# Fitting a nanobody to a bacterial killer suppression protein

An aspartate stands on a helix of the bacterial killer suppression protein, its negative charge right beside a greasy leucine. This mixed patch, with the nearby start of the chain, is the site for a nanobody.

Target sequence: MDIIFKTKKFQKLCNSEVELIKKFGKTCARKIRARLDDLQAAETLEALRTLPGRCHGLKGDRKNQLSLDVEQPLRLIFEPSNLDIKRKNDGGLDWSSVNEIRVIGVEDTHD

Starting nanobody: QVQLQESGGGLVQAGGSLRVSCAASGRTDSINAMAWFRQAPGKEREFLAAMNSYGSTLYGDSVRGRFTISRDYAKNSVDLQLDGLRPEDTAVYYCAALLRWARMRDESKYDYWGQGTQVTVSS

Structure prediction before any mutation:
Amino acid sequence: MDIIFKTKKFQKLCNSEVELIKKFGKTCARKIRARLDDLQAAETLEALRTLPGRCHGLKGDRKNQLSLDVEQPLRLIFEPSNLDIKRKNDGGLDWSSVNEIRVIGVEDTHD
Amino acid sequence: QVQLQESGGGLVQAGGSLRVSCAASGRTDSINAMAWFRQAPGKEREFLAAMNSYGSTLYGDSVRGRFTISRDYAKNSVDLQLDGLRPEDTAVYYCAALLRWARMRDESKYDYWGQGTQVTVSS
């Protein structure tokens, strides 16, 4: 999928393995890289259902955002960036219609 | 600025092998992925293979199992090993560099292109 970043700061971190390791440590950086690699290689968001990281939608005010596991308790947070987001008949996001995402950052999604 | 230089093209008989290489120079630290494409006369450009800066690879369906992309760290190059060559593999082979996090199969997302190297497979 196409990946854009909410902030230039986080994009620069993701573009540099050395800087990513400095920020998050070796284990977390390796997982962030693996998640970004899977996201880039996927044709649509649907492919993420069968990949590591337990990709799922967030709840409440963040219901349009998704989470991928990295080093616990941290998550990689992103959202669809398609101009016209499609919904299934049940109102859920149509993952097969998502081919562009915006990466928000790495965070702990506790309450 | 990124400059790309292909090498290793030539004439080979059907069933033969070639290795094409792509050397990158300039601001190579900004490269997210390197890819190989080809274009035969009168045909659209075709995705063959890509490797991102993390070492993950992706192959086009028409070349799966026959072509192998690899990185040569000593030469600072991304190579494509072409095995089991057929006359229909005759084309100009292009190296391309992707600076952004985009689909590696999508040729329209690639920012820099080499001039190409001719591969000709005789029957």

Every structure and outcome here is predicted by computer, and none is measured. Numbering runs sequentially along each chain, without an antibody scheme. Residues belong to the nanobody unless marked as the target's.

Initially, the binding loop CDR2 hydrogen-bonds to the target's Asp37, while CDR3 lays Trp101 against its Ile3, Phe5 and Leu36. Each step mutates the working design, the best so far.

## Step 1

What does phenylalanine in place of Tyr54 do in CDR2? It outperforms the start in silico and becomes the working design. Tyrosine hydrogen-bonds to the backbone of the target's Cys14 and rests on its Arg33. Phenylalanine, lacking the hydroxyl, packs against both, plus the target's Leu20 and Leu36. A nonpolar ring probably suits these greasy neighbours better.

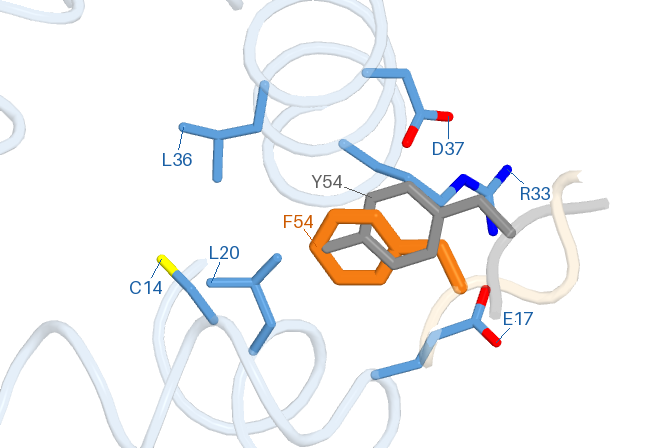
Phenylalanine in place of Tyr54 near the target's Cys14, Leu20, Arg33 and Leu36, with the old side chain gray, the new orange and the target blue. Only one of the repeated predictions is pictured each time, with dashes for its possible hydrogen bonds; only those that persist from model to model count as bonds in the text.

## Step 2

How about asparagine in place of Asp29, histidine in place of Ser30 and tryptophan in place of Phe54? Together they underperform in silico. The two CDR1 positions lose their faint contact with the target's Asn15. Tryptophan gains the target's Asp37 but gives up its Leu20, and Asn52 and Trp101 lose contacts with its Gln40. No single mutation can be blamed.

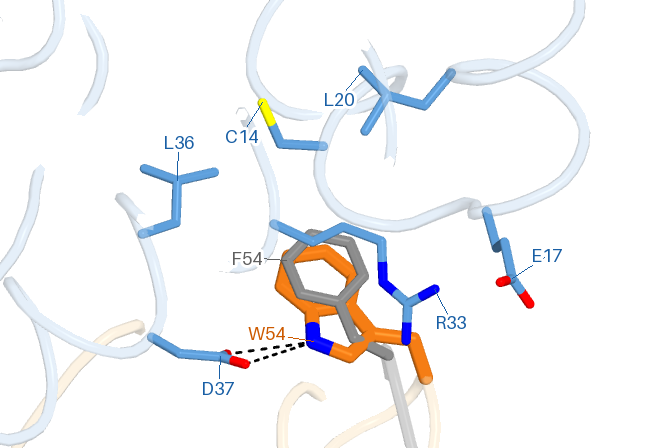
Tryptophan in place of Phe54, with the target's Leu20, Arg33 and Asp37.

## Step 3

What follows from threonine in place of Ser30, methionine in place of Ser53 and glutamate in place of Trp101? In silico, this variant underperforms badly, with no reliable binding pose. Both serines sit by the target's Asn15, while Trp101 covers its Ile3, Phe5, Cys14 and Leu36. Putting a charge on that greasy patch is a plausible cause, though not isolated here.

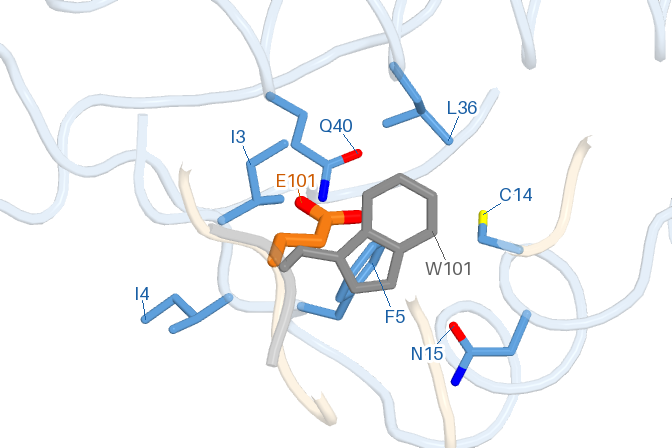
Glutamate in place of Trp101, overlaid on the earlier pose near the target's Ile3, Phe5 and Leu36.

## Step 4

And phenylalanine in place of Ser53, with asparagine in place of both Ser56 and Arg105? The trio outperforms the working design in silico and is carried forward.

The nanobody shifts. Position 53 leaves the target's Asn15 to pack on its Arg33 and make a backbone hydrogen bond to its Asp37. Position 56 trades a bond to that aspartate for packing on the target's Ala41, and position 105 has no lasting contact before or after. Phe54 now lies along the target's Arg30, Arg33, Ala34 and Asp37. CDR2 may fit the helix better, but the credit is shared.

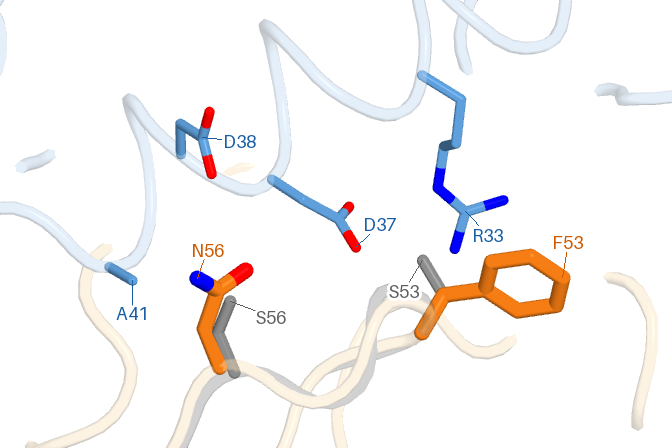
Phenylalanine in place of Ser53 and asparagine in place of Ser56 by the target's Arg33, Asp37 and Ala41, with the old binder overlaid on the new pose.

## Step 5

Does valine in place of Leu58 matter? It performs about equally in silico, so leucine stays. Leucine grazes the target's Glu43 and valine its Ala41, so neither seems to contribute much at this edge of CDR2.

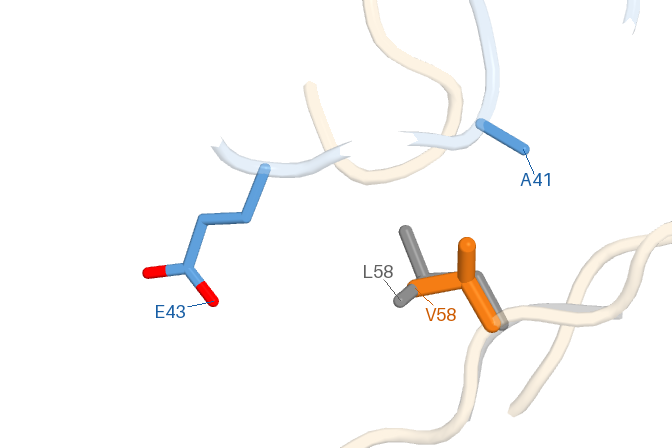
Valine in place of Leu58, with the target's Ala41 and Glu43.

## Step 6

What of aspartate in place of Asn52, tyrosine in place of Phe54 and serine in place of Trp101? The combination severely underperforms in silico, and its position on the target is uncertain. Asn52 bonds to the target's Gln40 and Asp37, which could repel another aspartate. Tyrosine adds a hydroxyl to a packed ring, and serine cannot cover tryptophan's patch. Any of these could contribute.

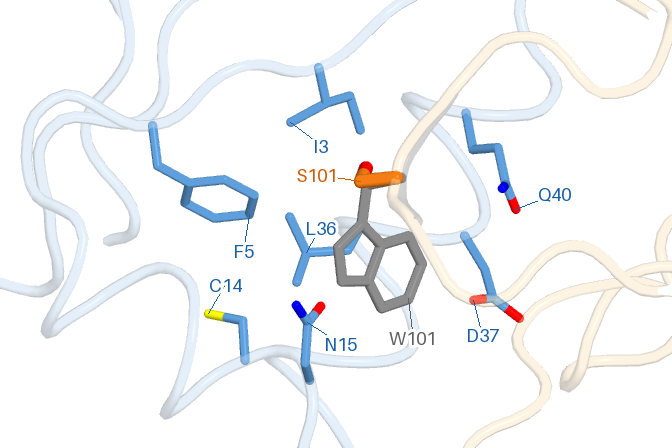
Serine in place of Trp101, overlaid on the earlier pose near the target's Phe5, Cys14 and Leu36.

## Step 7

How do threonine in place of Ile31, valine in place of Ala102 and tyrosine in place of Arg103 fare? They underperform heavily in silico and give no dependable pose. Ile31 only brushes the target's Arg33, and Ala102 bonds through its backbone to the target's Gln40. Arg103 packs on the target's Met1 and forms a salt bridge with its Asp2. Losing that charge pair is one suspect among several.

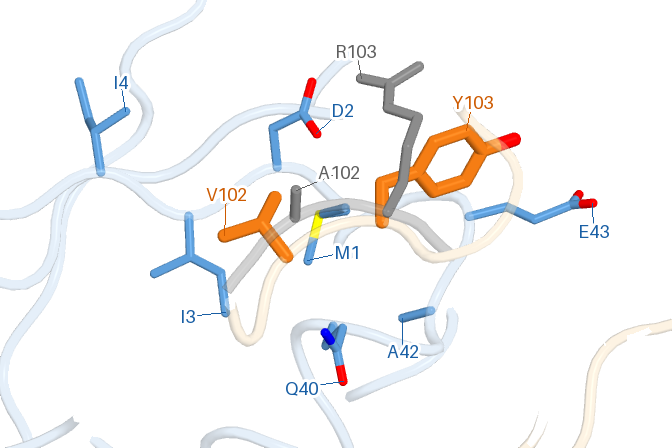
Tyrosine in place of Arg103 and valine in place of Ala102, overlaid on the earlier pose near the target's Met1, Asp2 and Gln40.

## Step 8

What happens with aspartate in place of Phe54? The design underperforms by a wide margin in silico. Packing on the target's Arg30, Arg33 and Ala34 disappears, as does Phe53's bond to its Asp37. The new carboxylate sits near the target's Asp37 and Asp38, so repulsion probably compounds the loss.

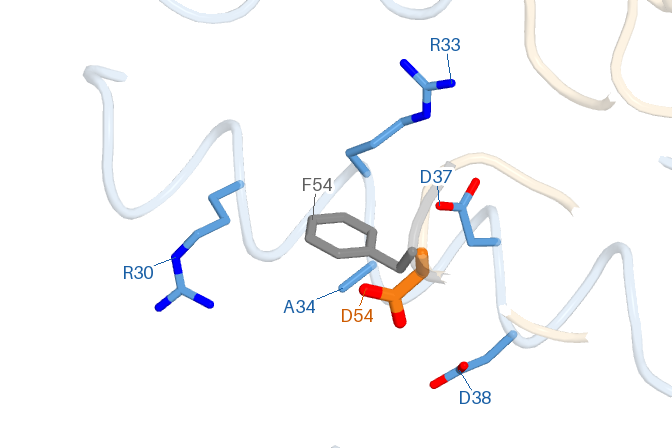
Aspartate in place of Phe54, with the target's Arg33, Asp37 and Asp38.

## Step 9

Does lysine in place of Arg100 change things in CDR3? The two are roughly level in silico, and arginine stays. Arginine scarcely reaches the target's Gln40, while lysine bonds to it through the backbone. Lys109 loses its salt bridge to the target's Asp2, perhaps offsetting that gain.

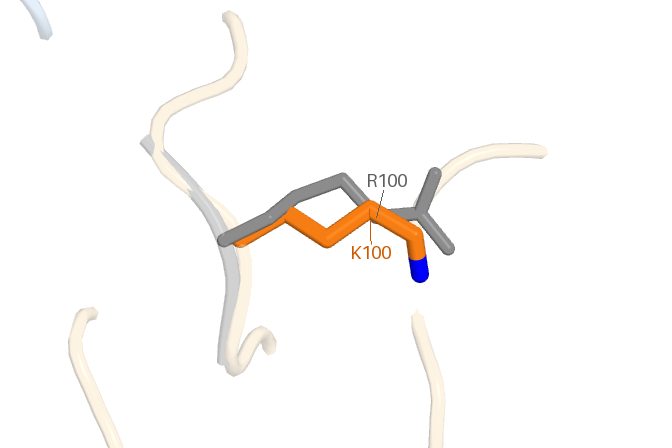
Lysine in place of Arg100, with no target residue close enough to draw.

## Step 10

What about histidine in place of Leu58? In silico it underperforms sharply. Histidine packs on the target's Ala41, whereas leucine hardly touches the target, and Asn32 loses its hydrogen bond to the target's Arg33. The polar ring may nudge the nanobody, but these contacts hardly explain so large a drop.

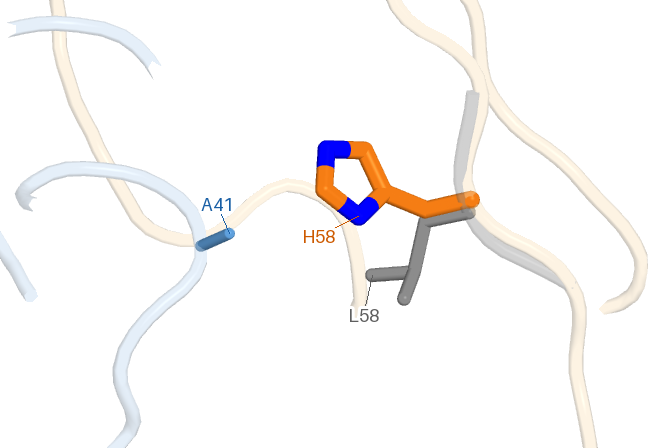
Histidine in place of Leu58 by the target's Ala41, with the old binder overlaid on the new pose.

## Step 11

What comes of lysine in place of Asn56, arginine in place of Leu58 and asparagine in place of Lys109? The set greatly underperforms in silico. Lysine keeps the packing on the target's Ala41, and arginine bonds to that residue's backbone, but neither pairs with the nearby acids. Position 109 loses its salt bridge to the target's Asp2. Their separate effects are unknown.

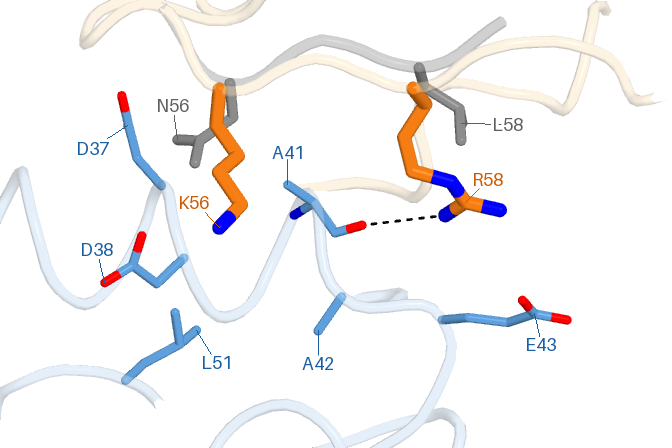
Lysine in place of Asn56 and arginine in place of Leu58, with the target's Asp38, Ala41 and Glu43.

## Step 12

How does phenylalanine in place of Leu98 do? This CDR3 mutation underperforms drastically in silico. Leucine skims the target's Gln40, while the ring presses on it. Trp101 loses hydrogen bonds to the target's Ile3 and Asn15, Arg103 stops packing on its Met1, and Asp29 nears its like-charged Glu17. The added bulk may unseat the loop.

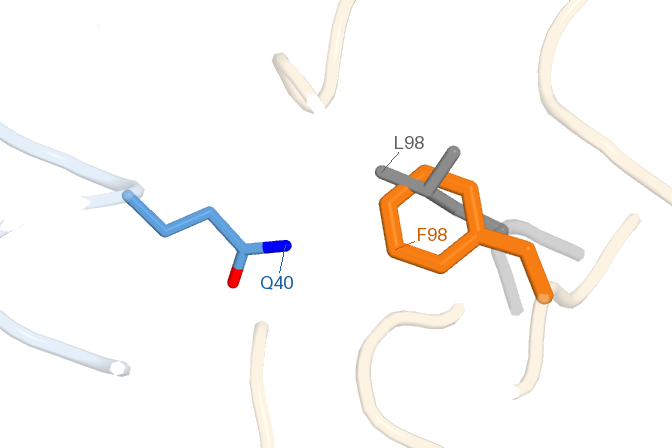
Phenylalanine in place of Leu98, with the target's Gln40.

## Step 13

What does tryptophan in place of Phe54 do alone? It underperforms steeply in silico. Although larger, it keeps only the target's Ala34 and Asp37, missing its Arg30 and Arg33. Hydrogen bonds from Asn52 and Phe53 also go, suggesting the double ring fits poorly.

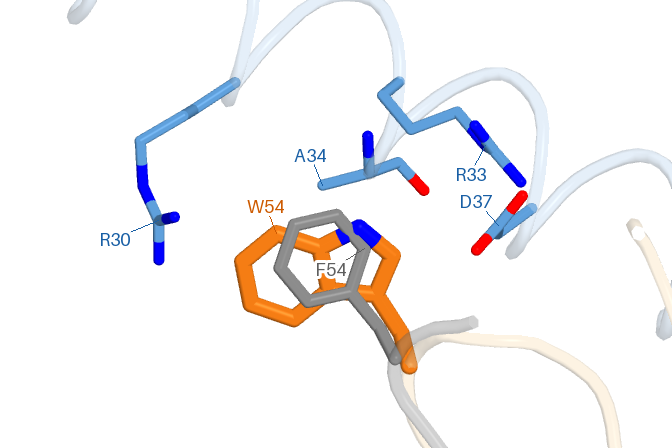
Tryptophan in place of Phe54, with the target's Arg30, Arg33, Ala34 and Asp37.

## Step 14

And leucine in place of Phe54? The variant underperforms in silico. Leucine holds the target's Ala34 and Asp37 but misses both of its arginines, and Phe53 loses its hydrogen bond. Greasiness alone seems insufficient without phenylalanine's flat shape and size.

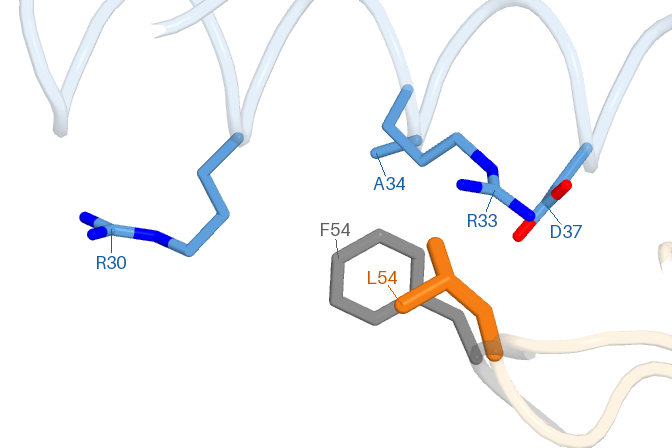
Leucine in place of Phe54, with the target's Arg30, Arg33, Ala34 and Asp37.

## Step 15

What is the effect of arginine in place of Ala102? It underperforms the working design in silico. Arginine keeps the backbone bond to the target's Gln40 and forms a salt bridge with its Asp2. However, Lys109 loses its own bridge there, and Asn52 its bond to the target's Gln40. The new charge pair apparently just displaces an existing one.

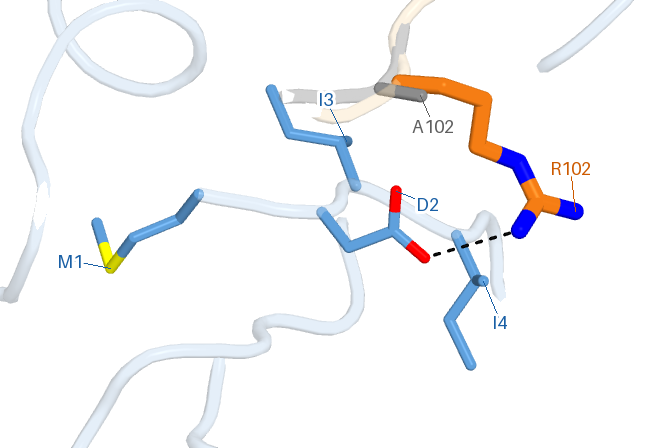
Arginine in place of Ala102, with the target's Met1 and Asp2.

## Step 16

How does serine in place of Asn52 compare? It outperforms in silico, giving a new working design. Asparagine bonds to the target's Gln40 and the backbone of its Asp37. Serine bonds to the side chain of that aspartate, and Asn56 joins it. Trp101 gains packing on the target's Cys14 but loses bonds to its Ile3 and Asn15. The short hydroxyl may let CDR2 close around the carboxylate, outweighing those losses.

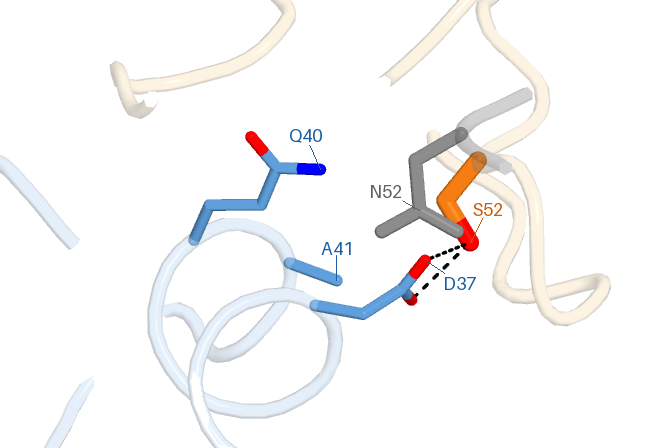
Serine in place of Asn52, with the target's Asp37, Gln40 and Ala41.

## Step 17

What does isoleucine in place of Trp101 bring? In silico, it underperforms, so tryptophan stays. Isoleucine retains the target's Phe5, Cys14 and Leu36 and reaches its Ile3, but loses its Arg33, Asp37 and Gln40. A new salt bridge from Arg64 to the target's Glu43 does not compensate. Tryptophan's breadth probably matters.

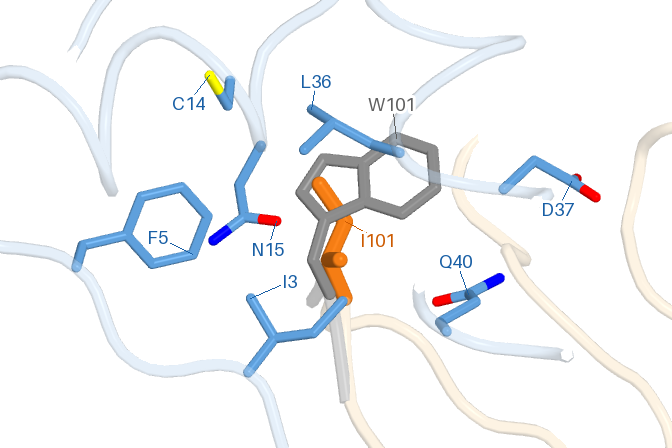
Isoleucine in place of Trp101, with the target's Phe5, Cys14, Leu36 and Gln40.

## What this target wants

The best design comes from step 16. It carries Ser52, Phe53, Phe54, Asn56 and Asn105, has a confidently predicted interface and far outperforms the start in silico.

Final nanobody: QVQLQESGGGLVQAGGSLRVSCAASGRTDSINAMAWFRQAPGKEREFLAAMSFFGNTLYGDSVRGRFTISRDYAKNSVDLQLDGLRPEDTAVYYCAALLRWARMNDESKYDYWGQGTQVTVSS

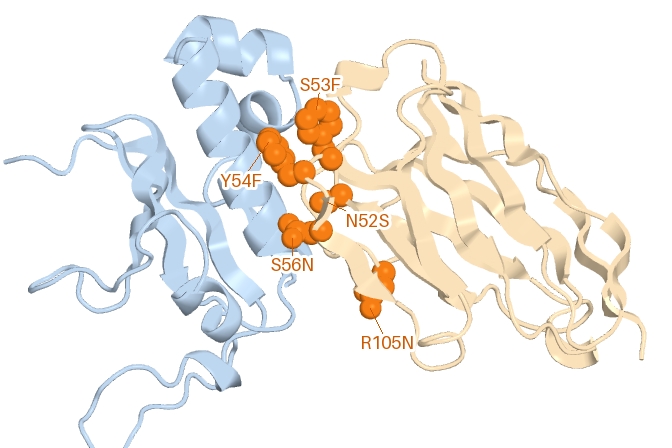
The final complex, with the target pale blue, the nanobody pale orange and the mutated side chains as orange spheres.

The predictions favor a CDR2 that surrounds the target's Asp37 with neutral hydrogen-bond donors: a small serine at 52, asparagine at 56 and the backbones of 53 and 54. At 54 they prefer phenylalanine, lying along the helix from the target's Arg30 to its Asp37. In CDR3 they favor tryptophan at 101, spanning the target's Phe5, Cys14, Leu36 and Gln40. Arg103 pairs with the target's Asp2 and Met104 packs on its Gln40 and Ala41, though neither is tested alone.

The predictions argue against negative charge beside the target's Asp37 and Asp38, smaller or bulkier residues at 54, a smaller one at 101, rings at 58 or 98, and arginine at 102.